# Minibinder design against cyclic pyranopterin monophosphate synthase

The target was bacterial cyclic pyranopterin monophosphate synthase.

Target sequence: MSKLTHLDETGAARMVDVGHKTPSQRSATAEGRIAMQPATLQAVRDGSGPKGDVLAAARIAGIMAAKRTGELIPLCHPLALDTVSVDFAFEDSAIRVTARAALTGKTGVEMEALTAASMALLTIYDMAKALEKGMVIEQVRLLSKTGGKSGDWHAE

Starting binder sequence: SDDLLGLPPEELARIAEKMRRFARGSHELLLEIVRKQRARGTVTPDERQLVRDYVSVMRNFLRQLKRTGSSREGEREIEAFLREIAEFRRAN

The two are predicted to dock like this:
């Protein structure tokens, strides 16, 4: 039995209120990648393909999706995010997406970061699929989170 | 783009409406940036990147709408959005 010896007139109430979280700074970072052939990668890098600037659209779509995560994921609460960012890095045969979400609140933002990365990747696929249907979205994962009662967490 | 030219008018109208919905949603993000800049007095690097990306996407949408002739109202709406953000970009 964990100790409840901090009980006083308000101690029992404080222990009963353990479920009521105090707002705190929370962040999460997620990543993923989309693998593609060099010609497709160059067309996306140039921003000159038939669908325009693929990465610009993907960043916007990812940010919009993060803000709508509570509508999309059944057990996620709607959240008012303070910041959302989506960044891209070019690899030899892939584009890596990194998404970060942050807020001051009572709930973590891991799902918002994962949703942003996932939607950015799906947007890249959709806008470039005329060039290459065989692109592969892979390695979507949480990289880190900060804040909350479970503390900070980082992937290796 | 060759992907849009030659499509039936009904499908072009559906695509134009999708562009307009995306434009409105993304414009709301820009309005949030403007509100935050008014409160803080500054624009962050991530916010600047989002503004640049918005302009890039809206210019492409406008080009496609003009090439296809699929929505005069969509053209006017996106032109207005671009004018509004051009003033913000110059100030920030």
């Amino acid at each position: 039995m964990s100790k409840l010896t901090h009980l006083d007139e308000t101690g029992a109430a404080r222990m009963v209120d353990v479920g009521h979280k105090t707002p705190s700074q929370r962040s999460a970072t997620a990543e993923g990648r989309i693998a593609m052939q060099p010609a497709t990668l160059q067309a996306v890098r140039d921003g000159s393909g038939p669908k325009g600037d693929v990465l610009a659209a993907a960043r916007i779509a990812g940010i919009m999706a993060a803000k709508r995560t509570g509508e999309l994921i059944p057990l996620c609460h709607p959240l008012a995010l303070d910041t959302v960012s989506v960044d891209f890095a070019f690899e030899d045969s892939a584009i890596r997406v990194t998404a970060r979400a942050a807020l001051t609140g009572k709930t973590g933002v891991e799902m918002e970061a994962l949703t942003a990365a996932s939607m950015a990747l799906l947007t890249i696929y959709d806008m470039a699929k005329a060039l290459e249907k065989g692109m592969v979205i892979e390695q979507v994962r949480l990289l880190s989170k900060t804040g909350g009662k479970s503390g900070d967490w980082h992937a290796e | 783009s060759d992907d849009l030219l030659g499509l039936p008018p009904e499908e072009l109208a559906r695509i134009a409406e999708k562009m307009r919905r995306f434009a409105r949603g993304s414009h709301e993000l820009l309005l949030e940036i403007v509100r935050k800049q008014r409160a803080r007095g500054t624009v962050t690097p991530d916010e600047r990147q989002l503004v640049r990306d918005y302009v890039s996407v809206m210019r492409n949408f406008l080009r496609q709408l003009k090439r296809t002739g699929s929505s005069r109202e969509g053209e006017r709406e996106i032109e207005a959005f671009l004018r509004e953000i051009a003033e913000f970009r110059r100030a920030n």

All structures and effects on binding described here were predicted computationally, not measured in a laboratory.

## L to M at position 50, N to L at position 60

With both replacements applied to the binder's second helix, predicted binding fell sharply. L50 had packed against target I63, whereas methionine lay against I60. Binder N60 had only grazed target K51 and G52, and leucine settled against P50. Losing the I63 contact, or placing a hydrophobic group beside a partly polar loop, may have been costly. The starting sequence remained the working design.

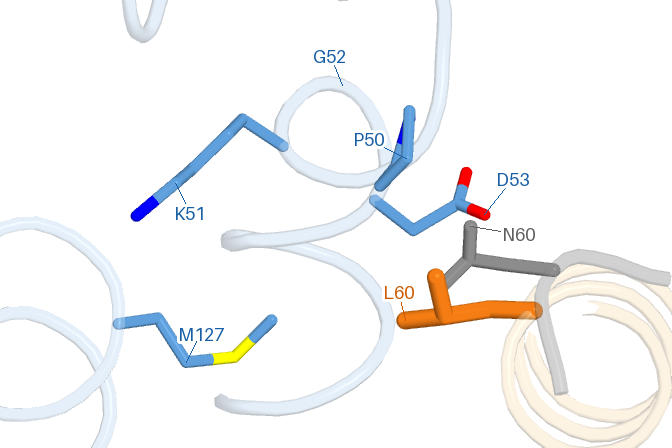
N to L at position 60 near target P50, K51 and G52, with the old side chain gray, the new one orange and target residues blue. Here and below, any dashes link polar atoms that lie close in one sampled model; the description keeps to bonds found in a majority of the models.

## V to L at position 43, D to S at position 53, Y to F at position 54

After these replacements, the binder showed a gain in predicted affinity. In the second helix, binder D53 had formed a salt bridge with target R59 but also lay near the target's own D53. Serine removed that like-charge pairing, hydrogen bonded to R59 and still packed against target A56 and I60. Phenylalanine rested on I60, which tyrosine had scarcely reached, while loop position 43 made no steady contact with either side chain. Binder D46 and L50 also gained packing against target S85 and R59, respectively.

Reduced repulsion and closer hydrophobic packing plausibly helped, although their contributions could not be separated. This candidate became the working design.

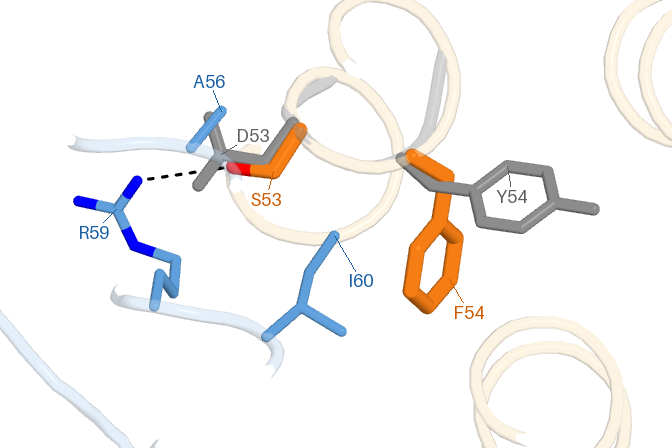
D to S at position 53 and Y to F at position 54, with target A56, R59 and I60.

## S to F at position 26, L to W at position 29

This pair in the first helix meant a probable severe impairment, and the model could not place the candidate confidently. Binder S26 had lain at the edge of target I60 and M64, and L29 had packed against I63, M64 and K67. Two aromatic rings may have overfilled this space against the target helix. Neither was kept.

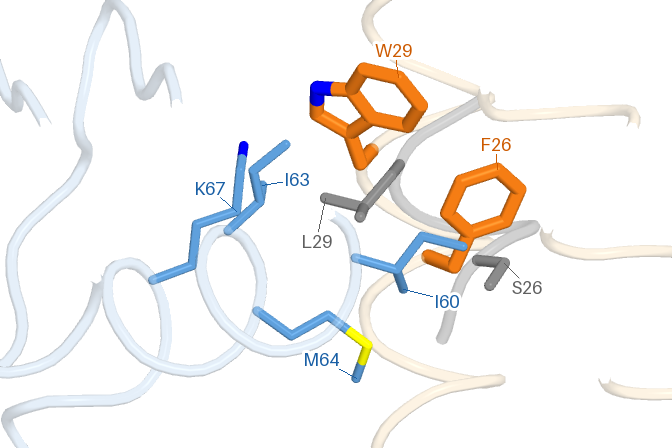
S to F at position 26 and L to W at position 29, with target I60, I63, M64 and K67.

## F to W at position 22, L to I at position 50, F to T at position 54

When these replacements were made, expected binding dropped steeply. In the first helix, tryptophan preserved the contacts of F22 with target I60, A61 and M64. In the second, isoleucine held target I63 but lost R59, and the small, polar threonine hardly reached I60. Binder V57 also lost I60, while L29 shifted from M64 to I60. Thinner packing along the second helix was a plausible cause, and the candidate was discarded.

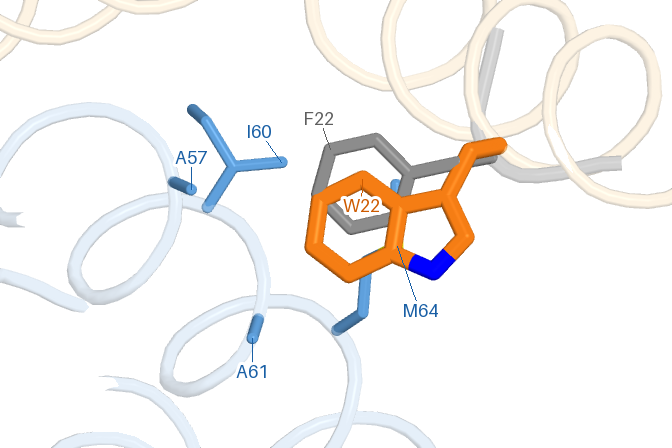
F to W at position 22, with target A57, I60, A61 and M64.

## S to Y at position 1, D to N at position 2, E to Y at position 32

After these changes, modelled affinity was far below that of the working design. At the binder's N terminus, tyrosine gained packing against target K51, but neutral asparagine lost the salt bridge D2 had made with that lysine. In the first helix, Y32 packed against target K67 and hydrogen bonded to the L81 backbone, replacing another salt bridge. Binder K36 exchanged its hydrogen bond to the target D82 backbone for a salt bridge with that residue. The new contacts apparently did not compensate for the two lost charge pairs, and the working design stood.

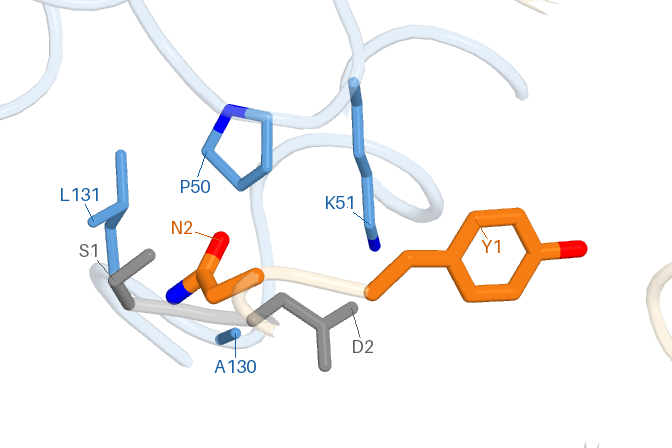
S to Y at position 1 and D to N at position 2 near target P50, K51, A130 and L131, with the old binder laid onto the new pose.

## L to M at position 50, F to Y at position 54

The likely effect of this pair was a large impairment, with no reliable bound structure. In the second helix, L50 had packed against target R59 and I63, and F54 against I60. A more flexible chain and a restored hydroxyl may have suited this largely nonpolar patch poorly. Both were rejected.

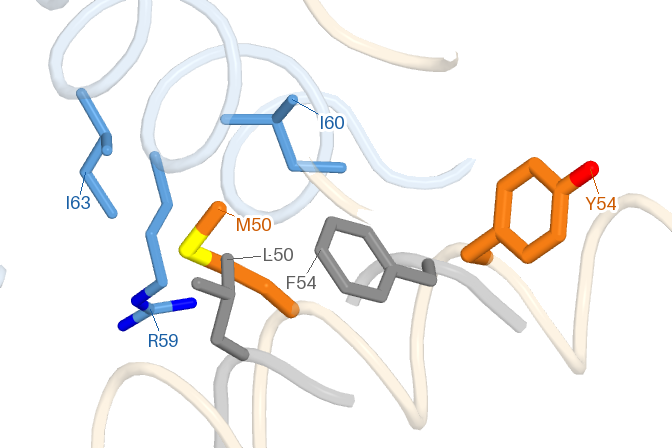
L to M at position 50 and F to Y at position 54 near target R59, I60 and I63, with the variant laid onto the earlier pose.

## L to F at position 29, D to F at position 46, S to E at position 53

With these replacements applied, predicted binding went down markedly and the pose became uncertain. Binder D46, in the second helix, had packed against target S85 near the like-charged D87. Phenylalanine removed that charge, but glutamate at 53 may have restored repulsion with target D53. The ring at 29 may also have crowded target I63, M64 and K67. The candidate was set aside.

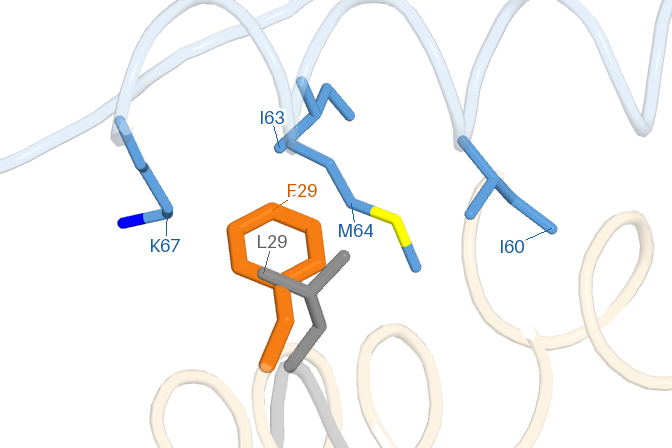
L to F at position 29 near target I60, I63, M64 and K67, with the variant laid onto the earlier pose.

## S to L at position 26, D to E at position 46, L to I at position 50

After these replacements, the binder showed a large loss in computed affinity and had no dependable pose. Leucine added bulk beside target I60 and M64, glutamate retained the negative charge near D87, and isoleucine moved the side-chain branch toward the backbone where L50 had met R59 and I63. Any of these could have disturbed the fit, and none was retained.

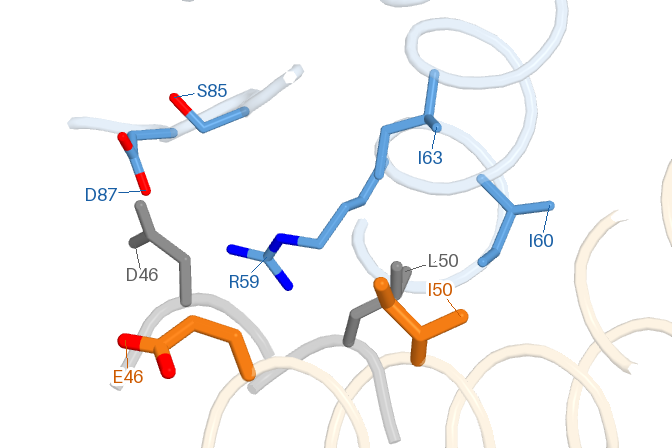
D to E at position 46 and L to I at position 50, with target R59, I60, I63, S85 and D87.

## L to T at position 50, S to V at position 53

These second-helix replacements amounted to a probable major impairment, again without a trustworthy pose. Threonine offered less hydrophobic surface to target I63, and valine could not reproduce the serine's hydrogen bond to R59. Both β-branched residues also tend to be less favorable in helices. The working design was unchanged.

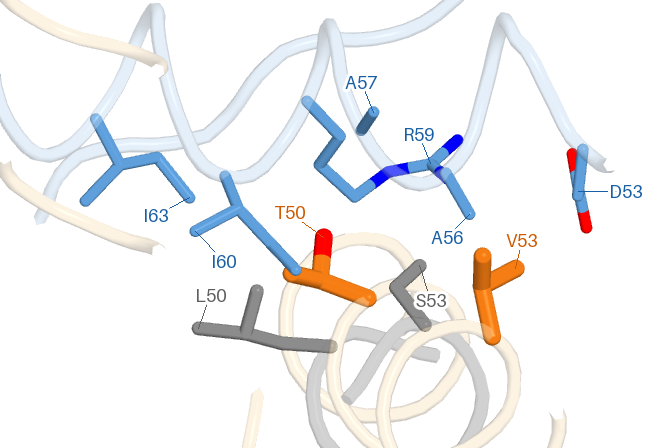
L to T at position 50 and S to V at position 53 near target A56, R59, I60 and I63, with the variant laid onto the earlier pose.

## L to M at position 29, F to W at position 54

With one replacement in each of these two helices, predicted binding declined greatly. Methionine kept the contacts of L29 with target I63, M64 and K67 and added I60. Tryptophan still packed against I60, which binder L50 now also reached. The contacts did not explain the loss, and the candidate was dropped.

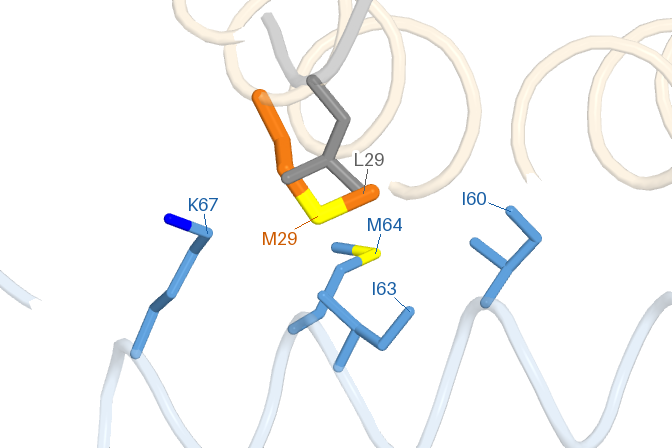
L to M at position 29, with target I60, I63, M64 and K67.

## L to A at position 5, M to Q at position 19

After both replacements, predicted affinity rose above that of the working design. Neither position 5, in the N-terminal loop, nor position 19, in the first helix, touched the target steadily before or afterward. Binder L50 gained packing against target I60, so the two less hydrophobic side chains may have acted indirectly, through the binder's fold. Both were carried forward into the new working design.

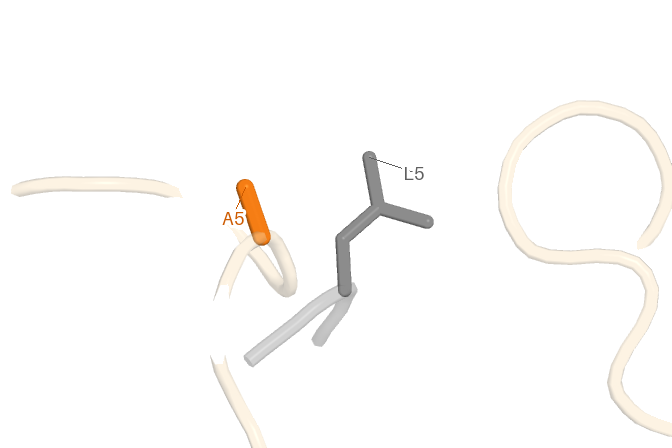
L to A at position 5, with no target residue close enough to be drawn.

## L to A at position 50, Q to N at position 64

For this second-helix pair, the prediction was a severe impairment. Alanine only brushed target R59, I60 and I63, all of which leucine had packed against, and binder F54 and V57 lost I60 as well. The shorter asparagine gave up the hydrogen bond from Q64 to the target P50 backbone. The widespread loss of packing suggested that L50 helped seat the whole helix. Neither replacement was adopted.

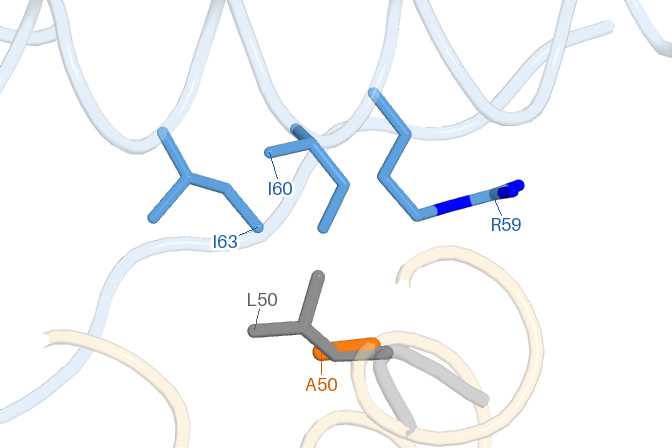
L to A at position 50, with target R59, I60 and I63.

## F to L at position 22, Q to E at position 64

When these changes were introduced, expected binding fell substantially and no convincing complex emerged. Binder F22 had covered target A57, I60 and A61, a shallow patch that leucine may have filled less well. Glutamate, lacking an amide group, could not ordinarily donate a hydrogen bond to the target P50 backbone and brought a negative charge beside it. The working design was retained.

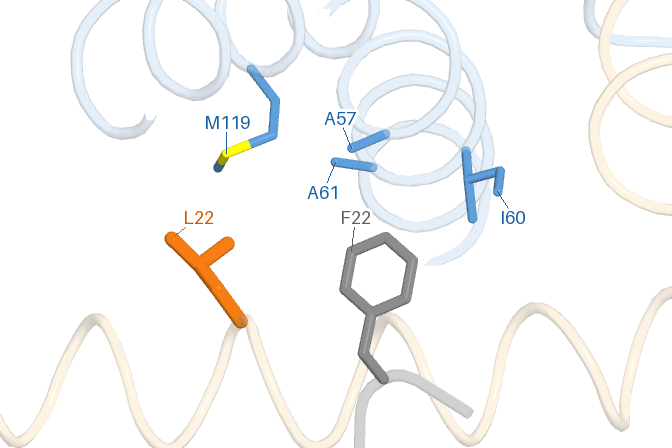
F to L at position 22 near target A57, I60 and A61, with the variant laid onto the earlier pose.

## E to D at position 32, F to I at position 54, S to A at position 56

After these replacements, modelled affinity was about level with the working design. Aspartate preserved the salt bridge with target K67, and isoleucine still packed against I60, suggesting that charge and hydrophobicity mattered more here than exact shape. Alanine, in the second helix, lost the serine's hydrogen bond to target D53. Binder L50 also lost R59, and K36 approached the like-charged K67, without evident net cost. The candidate was not carried forward.

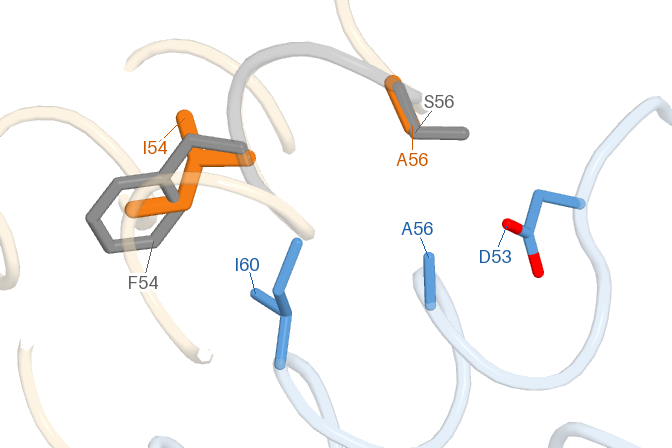
F to I at position 54 and S to A at position 56, with target D53, A56 and I60.

## Q to K at position 49, Q to L at position 64

These second-helix replacements probably made little net difference to binding. Lysine kept the packing of Q49 against target R59 and gained a salt bridge with D87, but placed a positive charge near that arginine. Leucine lost the hydrogen bond to the target P50 backbone, which was therefore either dispensable or compensated for. The working design stayed in place.

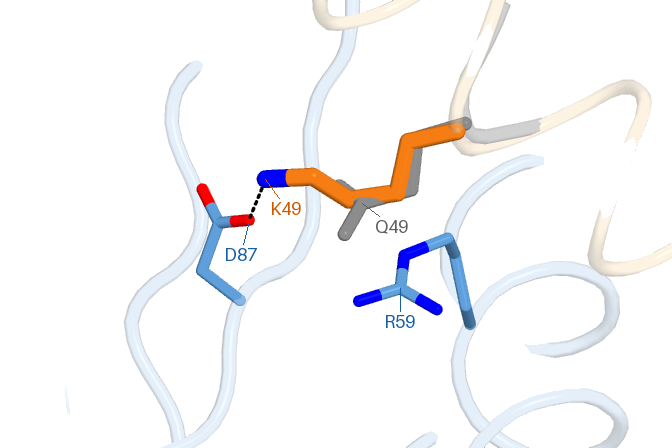
Q to K at position 49, with target R59 and D87.

## L to G at position 29, S to L at position 53

With this pair applied, predicted binding decreased sharply and the binder could not be positioned with confidence. Glycine removed the side chain that had packed against target I63 and K67, and may have loosened the first helix. Leucine put a larger group, unable to hydrogen bond to R59, beside target A56 and I60. Both were discarded.

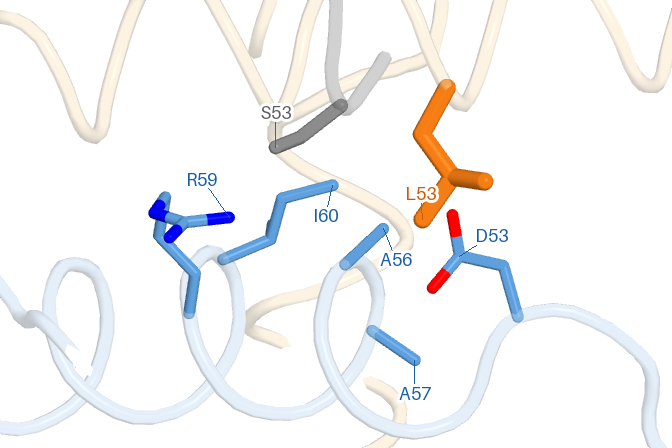
S to L at position 53 near target D53, A56, R59 and I60, with the variant laid onto the earlier pose.

## The final design and the target's preferences

The best design combined L to A at position 5, M to Q at 19, V to L at 43, D to S at 53 and Y to F at 54. It was predicted to bind far better than the starting sequence, with a confidently modelled interface.

Final binder sequence: SDDLAGLPPEELARIAEKQRRFARGSHELLLEIVRKQRARGTLTPDERQLVRSFVSVMRNFLRQLKRTGSSREGEREIEAFLREIAEFRRAN

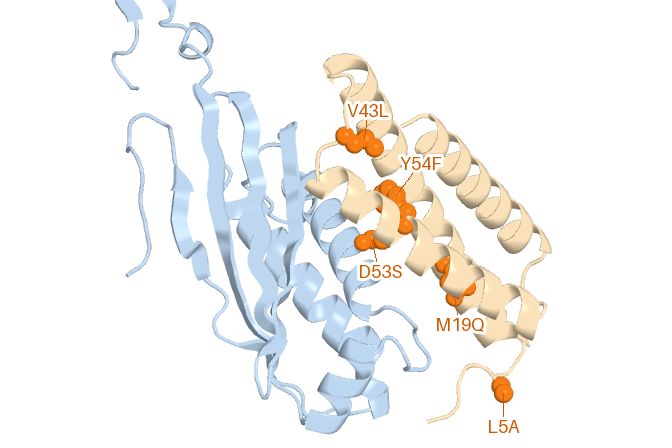
The final complex, with the target pale blue, the binder pale orange and side chains that differ from the start as orange spheres.

Because every candidate combined replacements, preferences at single positions remained inferences. The predictions favored hydrophobic coverage of the target helix around I60 and I63, supplied by binder F22, L29, L50, F54 and V57. Every candidate that replaced F22, L29 or L50 fared far worse, while position 54 accepted isoleucine as well as phenylalanine.

Around this core, the predictions favored a small, neutral hydrogen-bonding residue at 53 facing target R59, and an acidic residue at 32 facing K67. Binder K36 and N60 hydrogen bonded to the target backbone at D82 and K51, whereas the hydrogen bonds from S56 and Q64 appeared more negotiable. The predictions argued against bulk at 26, acidic or larger hydrophobic residues at 53, and threonine, tyrosine or tryptophan at 54.